Interviewer: The target is a thioesterase domain-containing protein from Pseudomonas, with this sequence: MSNHDPAPIKAIRYADYRFEVPFLDHLDVLVEVHPETPTLVVDLQRHHLNGGGQAHGGLMMTLLDMAMAAATRPLCKEPGFYVTVEMKSNFLRPGGGTGGRLRARGTLRHASRTLAFCDGELLDHDGRLIATASGTFKFVPRAMGADAPASAASGESHR

The starting design is a minibinder: HHLSKAEKKDIQEMKDKILKKLIKELGAVNYMLMHGKNLSLEQFRELQKERPEIIKKMYTVLQ

Modelled complex:
């Protein structure tokens, strides 16, 4: 993190930004709030690492998936969620070990009637590009009285 | 301009209170969008318009 830049925007708990998701709470996911699209943040700890002491590829894909999904939230015109149909990631550099910070941001590239196409970028605390992703998301309308689908909510909703 | 340490602390405490209120408001909107029963399309779309306005205020407070 550069010492001459303004202090970064304070990150808040994902649960405070959206709602409780046990998987994301377990991963200690934070959010840097932004008017257009949030940045998902993780401060790396031992439980985030693979056997080689680097951020687990599954963690990195989770952050990229959630960041891209966040870019679809403004598209909803009726109750329902965009769910991931497919995603592809390219891991360009090791994600780092304990004490590091990962930041994921999604961008909406194109939306059609029920599909959204997003890109994602994962950066380390120095701004180096760690991984990229592209994803296709499909809008799934919520049936009257149905709870959110598990993939869109990343787990159960208790409230 | 120059602000004292005490003035910076007071401003931060005020921002924290505002942020807590905004988080609560955002949570209520998210809950209705996720789990609201019997929402008309008009009510849903009003909540969808309200949500980014709350987020914009949070962004401003977090600067």
């Amino acid at each position: 993190m550069s010492n001459h830049d303004p202090a970064p925007i304070k990150a808040i708990r994902y649960a405070d930004y959206r709602f409780e998701v046990p998987f994301l709470d377990h991963l200690d996911v934070l959010v840097e709030v932004h008017p257009e699209t949030p940045t998902l943040v993780v401060d790396l700890q031992r439980h985030h690492l693979n056997g080689g002491g680097q951020a687990h590829g599954g963690l990195m894909m989770t952050l990229l998936d959630m960041a891209m999904a966040a870019a679809t939230r403004p598209l909803c015109k009726e109750p329902g969620f965009y769910v991931t149909v497919e995603m592809k990631s390219n891991f360009l550099r090791p994600g780092g070990g304990t004490g590091g910070r990962l930041r994921a941001r999604g961008t909406l590239r194109h939306a059609s009637r029920t599909l959204a196409f997003c890109d994602g970028e994962l950066l380390d605390h120095d701004g180096r590009l760690i991984a990229t992703a592209s994803g296709t998301f499909k809008f799934v309308p919520r049936a009257m009285g149905a709870d959110a689908p598990a993939s869109a909510a990343s787990g159960e909703s208790h409230r | 301009h120059h602000l004292s340490k005490a003035e910076k602390k007071d401003i931060q405490e005020m921002k924290d209170k505002i942020l807590k209120k905004l988080i609560k408001e955002l949570g209520a909107v998210n809950y209705m969008l996720m789990h609201g029963k019997n929402l008309s399309l008009e009510q849903f779309r009003e909540l969808q318009k309200e949500r980014p306005e709350i987020i914009k205020k949070m962004y401003t407070v977090l600067q």

Designer: Every structure and binding outcome here comes from prediction, and none is measured.

Interviewer: True or false: compared with the starting design, G36Q/F44W changes predicted binding very little.

Designer: True. In the binder's loop, position 36 gives up a backbone hydrogen bond to the target's R142. On helix 2, tryptophan covers the same target stretch as phenylalanine, C76 to P79, so the larger ring seems to add little. The start remains the working design, which changes only when something beats it.

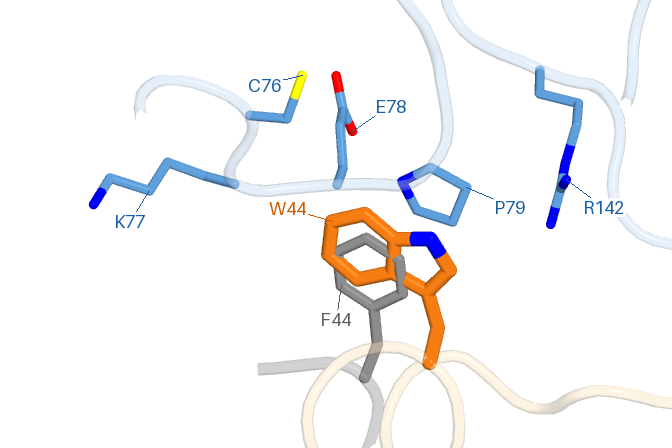
F44W beside target residues C76 to P79, with the old side chain gray, the new one orange and the target blue. Throughout, dashed lines are the polar contacts of just the one model drawn; some don't hold up in repeat predictions, and the text doesn't count them.

Interviewer: Does Y31W/L41I/F44W leave predicted affinity intact?

Designer: Yes, it is intact. W44 now also reaches the target's M144, while position 41 trades the target's E78 for P79. On helix 1, W31 finds no lasting partner. The contacts rearrange without a net benefit, and nothing is kept.

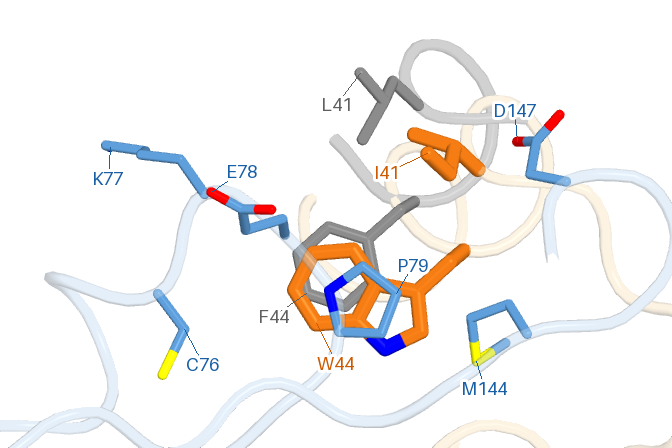
F44W and L41I near target residues E78, P79 and M144.

Interviewer: Is M34E/H35D expected to gain affinity?

Designer: No, it reduces predicted affinity sharply, leaving no reliable bound structure. M34, late in helix 1, normally lies against the target's F19 and F81, while H35 only grazes the target. Putting carboxylates beside those aromatic rings probably costs hydration energy and removes hydrophobic packing.

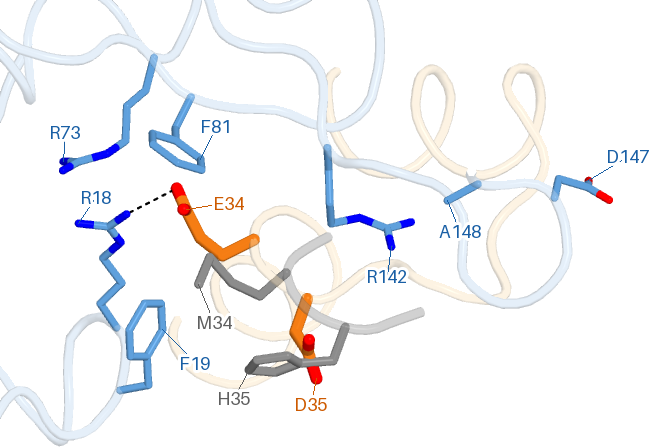
M34E and H35D near target residues F19, F81 and R142.

Interviewer: Does L26S/R51M/I55V lose or gain affinity in the predictions?

Designer: It loses heavily, and cannot be placed with confidence. L26 on helix 1 and I55 on helix 2 both pack against the target's Y17, which R51 brushes. Shrinking the two hydrophobic side chains plausibly leaves that ring poorly covered, though all three mutations are suspects.

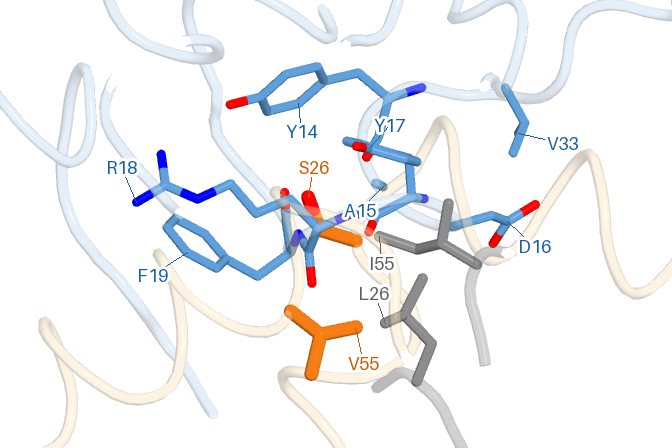
I55V and L26S laid onto the earlier pose, near target residues Y17 and V33.

Interviewer: How does L33A/R51K stack up against the working design on modelled binding?

Designer: Far behind, with no dependable pose. L33 on helix 1 only skims the target's R142, and R51 skims its Y17, so the contacts don't explain a loss this large.

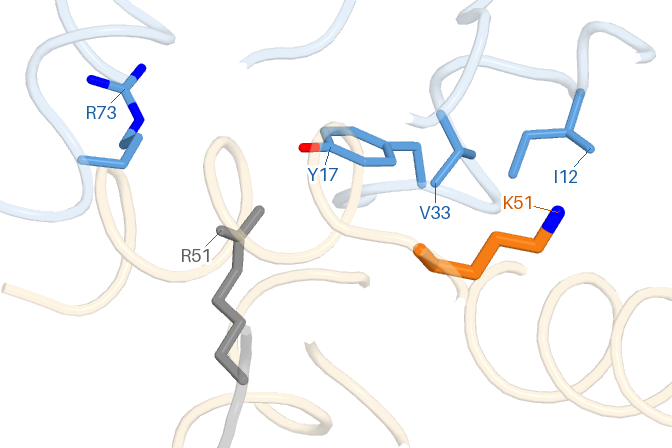
R51K laid onto the earlier pose, near target residues Y17 and R73.

Interviewer: Does G27K/H35Y/F44D favor or disfavor predicted binding?

Designer: It favors it, and becomes the working design. On helix 1, glycine 27 had no steady partner, whereas lysine lies along the target's A15 and D16 and forms a salt bridge with its E20. Y35 packs against the target's F19, where histidine only grazed other residues. D44 keeps just P79 from the old phenylalanine's patch, and the pose shifts. Charge pairing and aromatic packing may outweigh that loss, but no single mutation can take the credit.

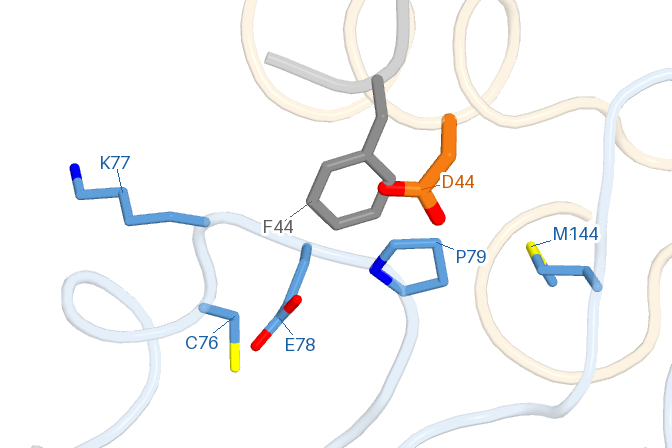
F44D beside target residues C76 to P79.

Interviewer: True or false: K27Y/K37W changes predicted binding very little.

Designer: False; it deteriorates greatly, and no convincing complex emerges. Tyrosine cannot replace K27's salt bridge to the target's E20. K37, in the loop, had no steady contact to lose, although a tryptophan there might disturb the binder itself.

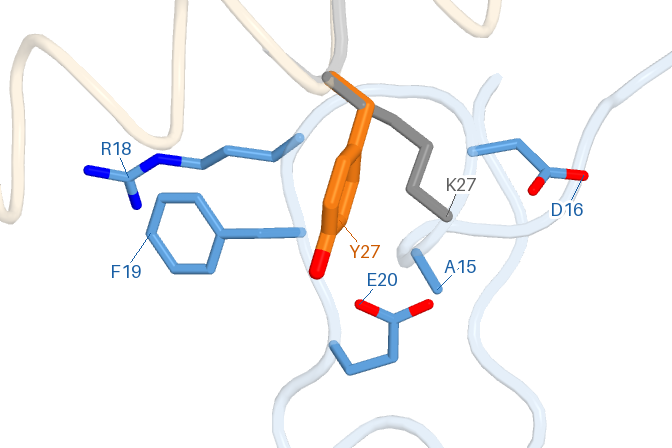
K27Y laid onto the earlier pose, near target residues D16 and E20.

Interviewer: Does G36L/Y59I leave modelled affinity intact?

Designer: No, it drops steeply. L36 preserves the backbone bond to the target's R142. On helix 2, I59 still meets the target's V33, H34 and P35 but misses I9, and the binder's M58 loses V33. Tyrosine's reach may matter, or the loop may need glycine's flexibility.

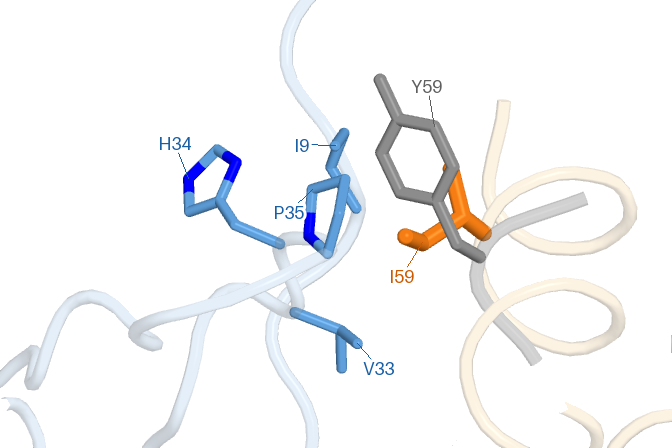
Y59I among target residues I9, V33, H34 and P35.

Interviewer: Is L41W/R51D expected to gain affinity?

Designer: No, predicted affinity falls a long way, and the pose becomes uncertain. Both positions are on helix 2. R51 sits near the target's R73, so reversing its charge looks attractive, but aspartate may be too short to replace its packing. Tryptophan could also crowd the target's P79, where L41 rests.

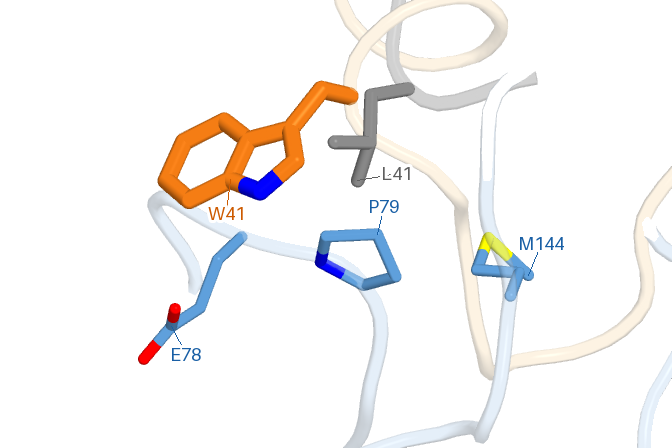
L41W laid onto the earlier pose, near target residues E78, P79 and M144.

Interviewer: Does K56L/L62F lose or gain predicted affinity?

Designer: It loses a great deal. Position 56 touches the target's P35 either way. At the end of helix 2, L62 nestles among the target's I9, K10, I12 and V33, but phenylalanine loses both isoleucines, suggesting that a flat ring fits poorly. The binder's contacts with E20 and, through Y35, with F19 also go.

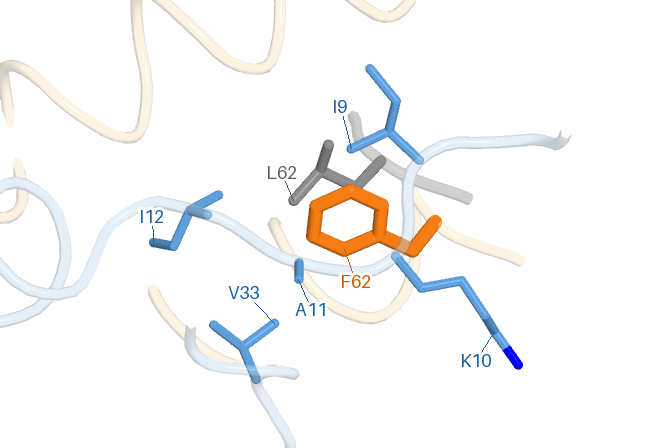
L62F near target residues I9, K10, I12 and V33.

Interviewer: How does K27G/I55V stack up in the predictions?

Designer: Far behind the working design. Glycine gives up all of K27's contacts, including the bridge to the target's E20, and the binder's N30 and Y35 leave F19. Valine makes the same faint contacts as I55, so position 27 is the likelier cause.

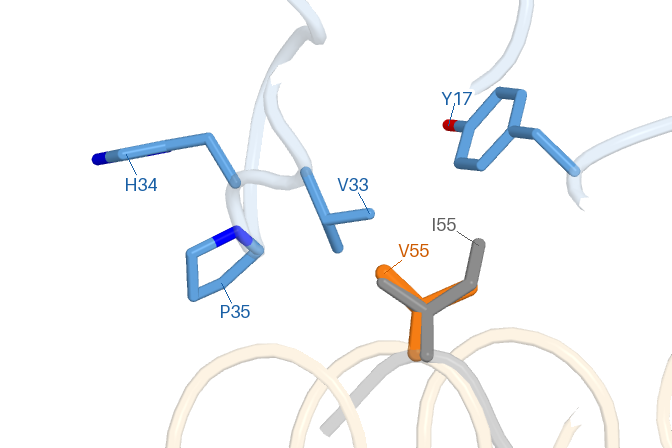
I55V near target residues Y17, V33 and P35.

Interviewer: Does N30Y/Y31K favor or disfavor modelled binding?

Designer: It disfavors it. On helix 1, Y30 still packs against the target's R18 and F19 but lacks asparagine's hydrogen bond to the Y17 backbone. K31 finds no stable partner, where tyrosine brushed F19. The pose shifts and K27 swaps the target's E20 for D16, perhaps to accommodate the bulky ring.

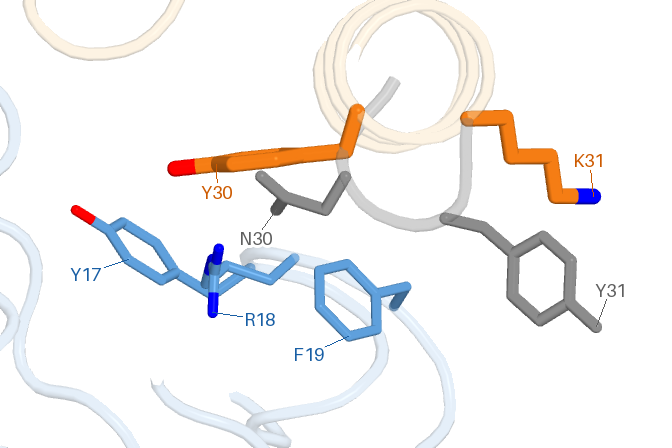
N30Y and Y31K beside target residues Y17, R18 and F19.

Interviewer: True or false: I23V/Y35P changes predicted binding very little.

Designer: False; it deteriorates badly. V23, on helix 1, keeps isoleucine's contact with the target's D16. P35 in the binder, however, abandons the target's F19, and neighboring M34 loses F81. Proline has no backbone hydrogen to donate and may distort the end of this helix.

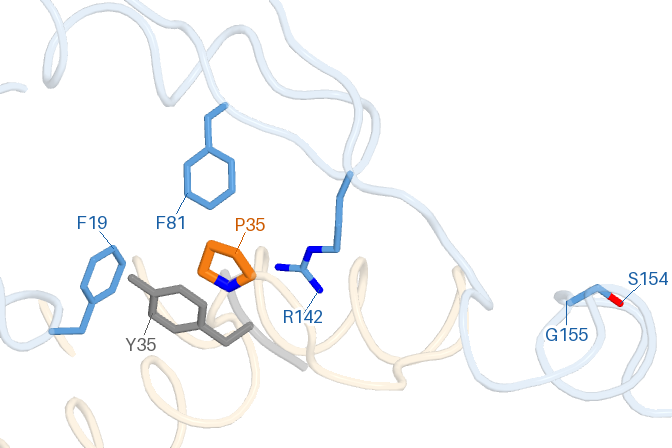
Y35P near target residues F19, F81 and R142.

Interviewer: Does K27G/N38D leave predicted affinity intact?

Designer: No, it drops sharply. Loop position 38 has no steady contact as either residue. Removing K27 again removes the bridge to the target's E20 and loosens the hold on F19, this time with a shifted pose. Two large losses sharing K27G suggest that the lysine matters.

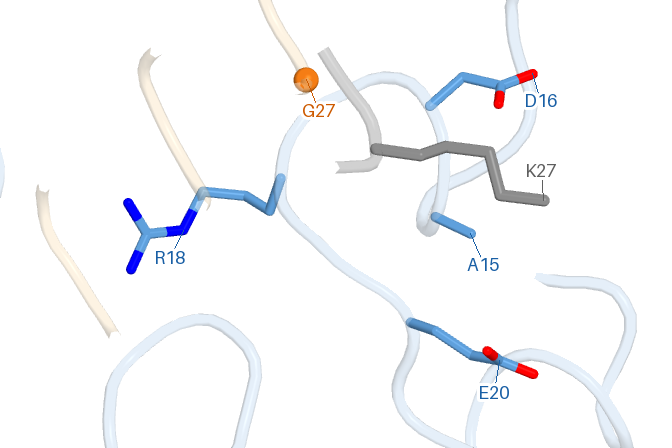
K27G near target residues A15, D16 and E20.

Interviewer: Is Y31I/N38L/D44N expected to gain affinity?

Designer: No, it reduces predicted affinity. Yet I31 packs on the target's F19, L38 grazes its G145 and A146, and N44 adds a hydrogen bond to its K77 backbone. These contacts don't account for the decline, although the negative charge lost at 44 could contribute.

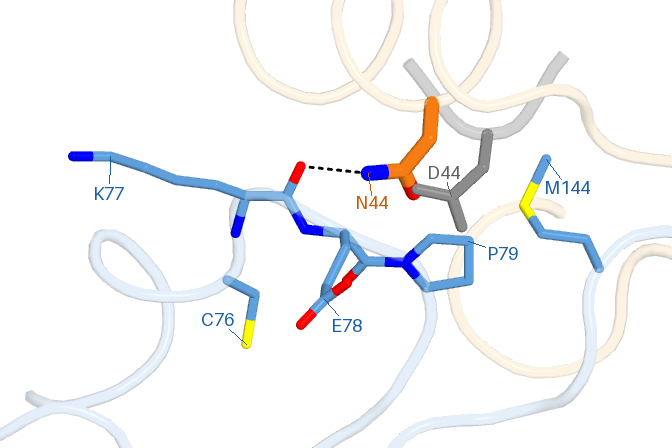
D44N beside target residues K77, E78 and P79.

Interviewer: Does I23N/Y35R lose or gain affinity in the predictions?

Designer: It loses severely, with no trustworthy pose. I23 packed against the target's D16 and Y35 against its F19. Both become much more polar, which probably weakens helix 1's packing at two separate places.

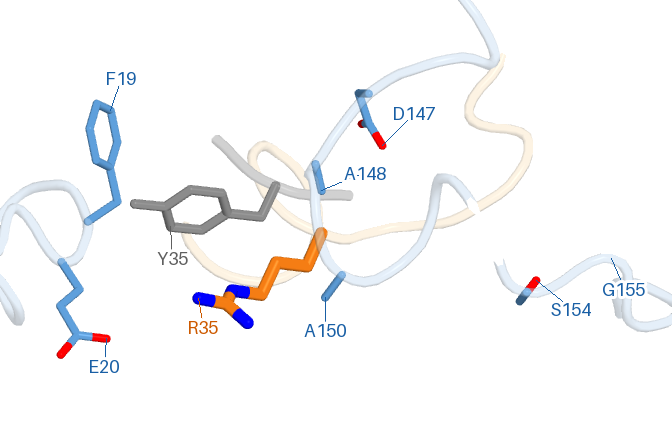
Y35R laid onto the earlier pose, near target residues F19, E20 and D147.

Interviewer: How does G36S/N38G/Y59E stack up on modelled binding?

Designer: Far behind, and its placement is unresolved. Glutamate puts a charge where Y59 covered the target's largely nonpolar I9, V33 and P35, a likely mismatch. The two loop mutations could also unsettle the backbone bond from position 36 to the target's R142.

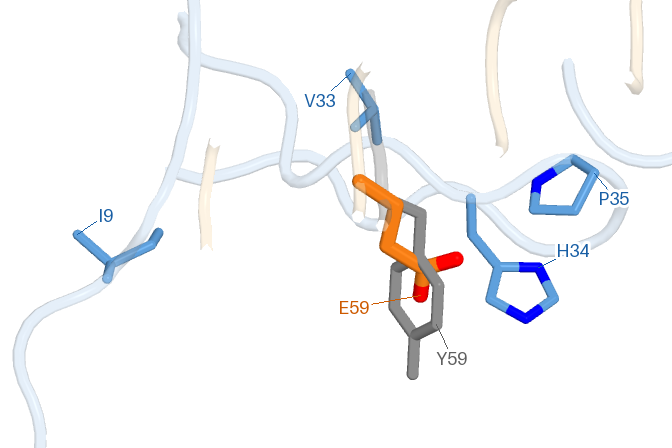
Y59E laid onto the earlier pose, near target residues I9, V33 and P35.

Interviewer: Does L26M/K27R/L33F favor or disfavor predicted binding?

Designer: It disfavors it. M26 keeps the target's Y17, and F33 adds packing on its F81. R27 bridges to both D16 and E20 but approaches the target's positive R13. The pose shifts, with M34 losing F81 and Y35 losing F19, so the new contacts may simply displace better ones.

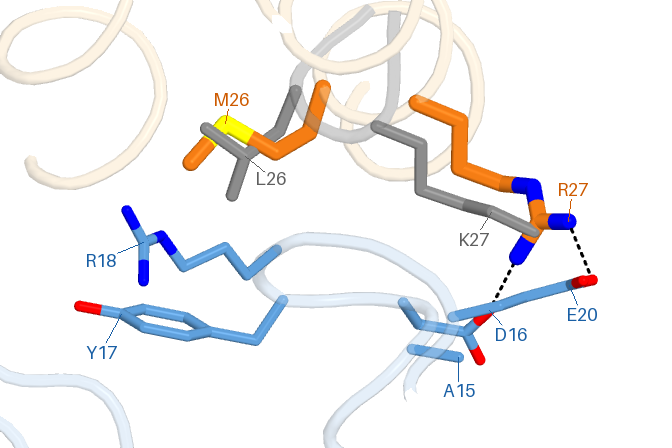
K27R and L26M near target residues D16, Y17 and E20.

Interviewer: True or false: N30E/Y31K changes predicted binding very little.

Designer: False; it improves, and this becomes the working design. E30 gives up asparagine's bond to the target's Y17 backbone but keeps its packing on R18 and F19 and forms salt bridges with R18 and R73. K31 now rests against F19, and the binder's R51 gains a hydrogen bond to Y17. N30Y/Y31K differs only at position 30 and fares worse, so glutamate is what separates the two, probably by complementing those arginines.

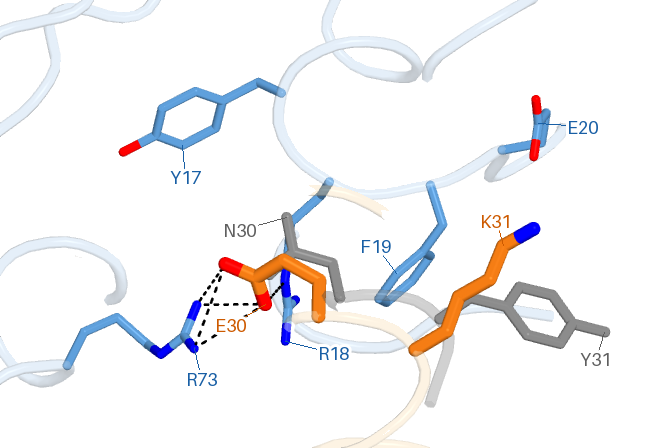
N30E and Y31K near target residues R18, F19 and R73.

Interviewer: Which design comes out best overall?

Designer: That one, which carries G27K/N30E/Y31K/H35Y/F44D. It has a confidently modelled interface and is predicted to bind far better than the start: HHLSKAEKKDIQEMKDKILKKLIKELKAVEKMLMYGKNLSLEQDRELQKERPEIIKKMYTVLQ

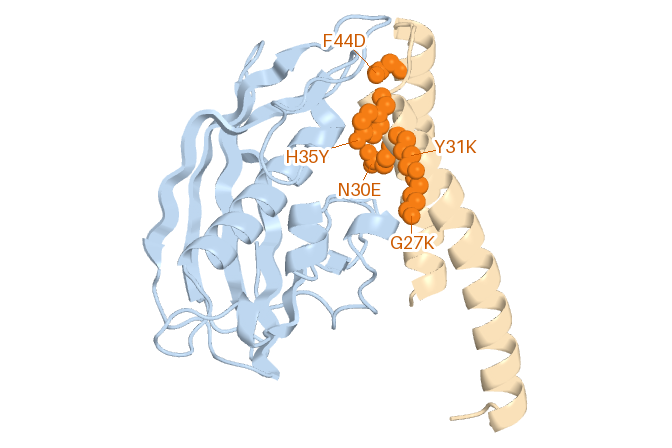
The final complex, with the target pale blue, the binder pale orange and side chains that differ from the start as orange spheres.

Interviewer: What does this target want from a binder?

Designer: The predictions favor complementary charges on helix 1: lysine at 27 for the target's E20, and glutamate at 30 for its R18 and R73. Around these they favor nonpolar packing, with I23 on the target's D16, L26 and I55 on its Y17, and M34 on its F19 and F81. The binder's backbone at 33, 34 and 36 holds the target's R142.

On helix 2, the favored design keeps R51 bonded to the target's Y17, and M58, Y59 and L62 over the patch around its I9 and V33. Position 44 does not seem to need a ring, since aspartate serves beside the target's E78 and P79.

The predictions discourage removing K27, putting tyrosine at 30, placing charges at 34 or 59, using proline or charged residues at 35, and enlarging L62. Most of these mutations come in combinations, so their individual effects remain inferences.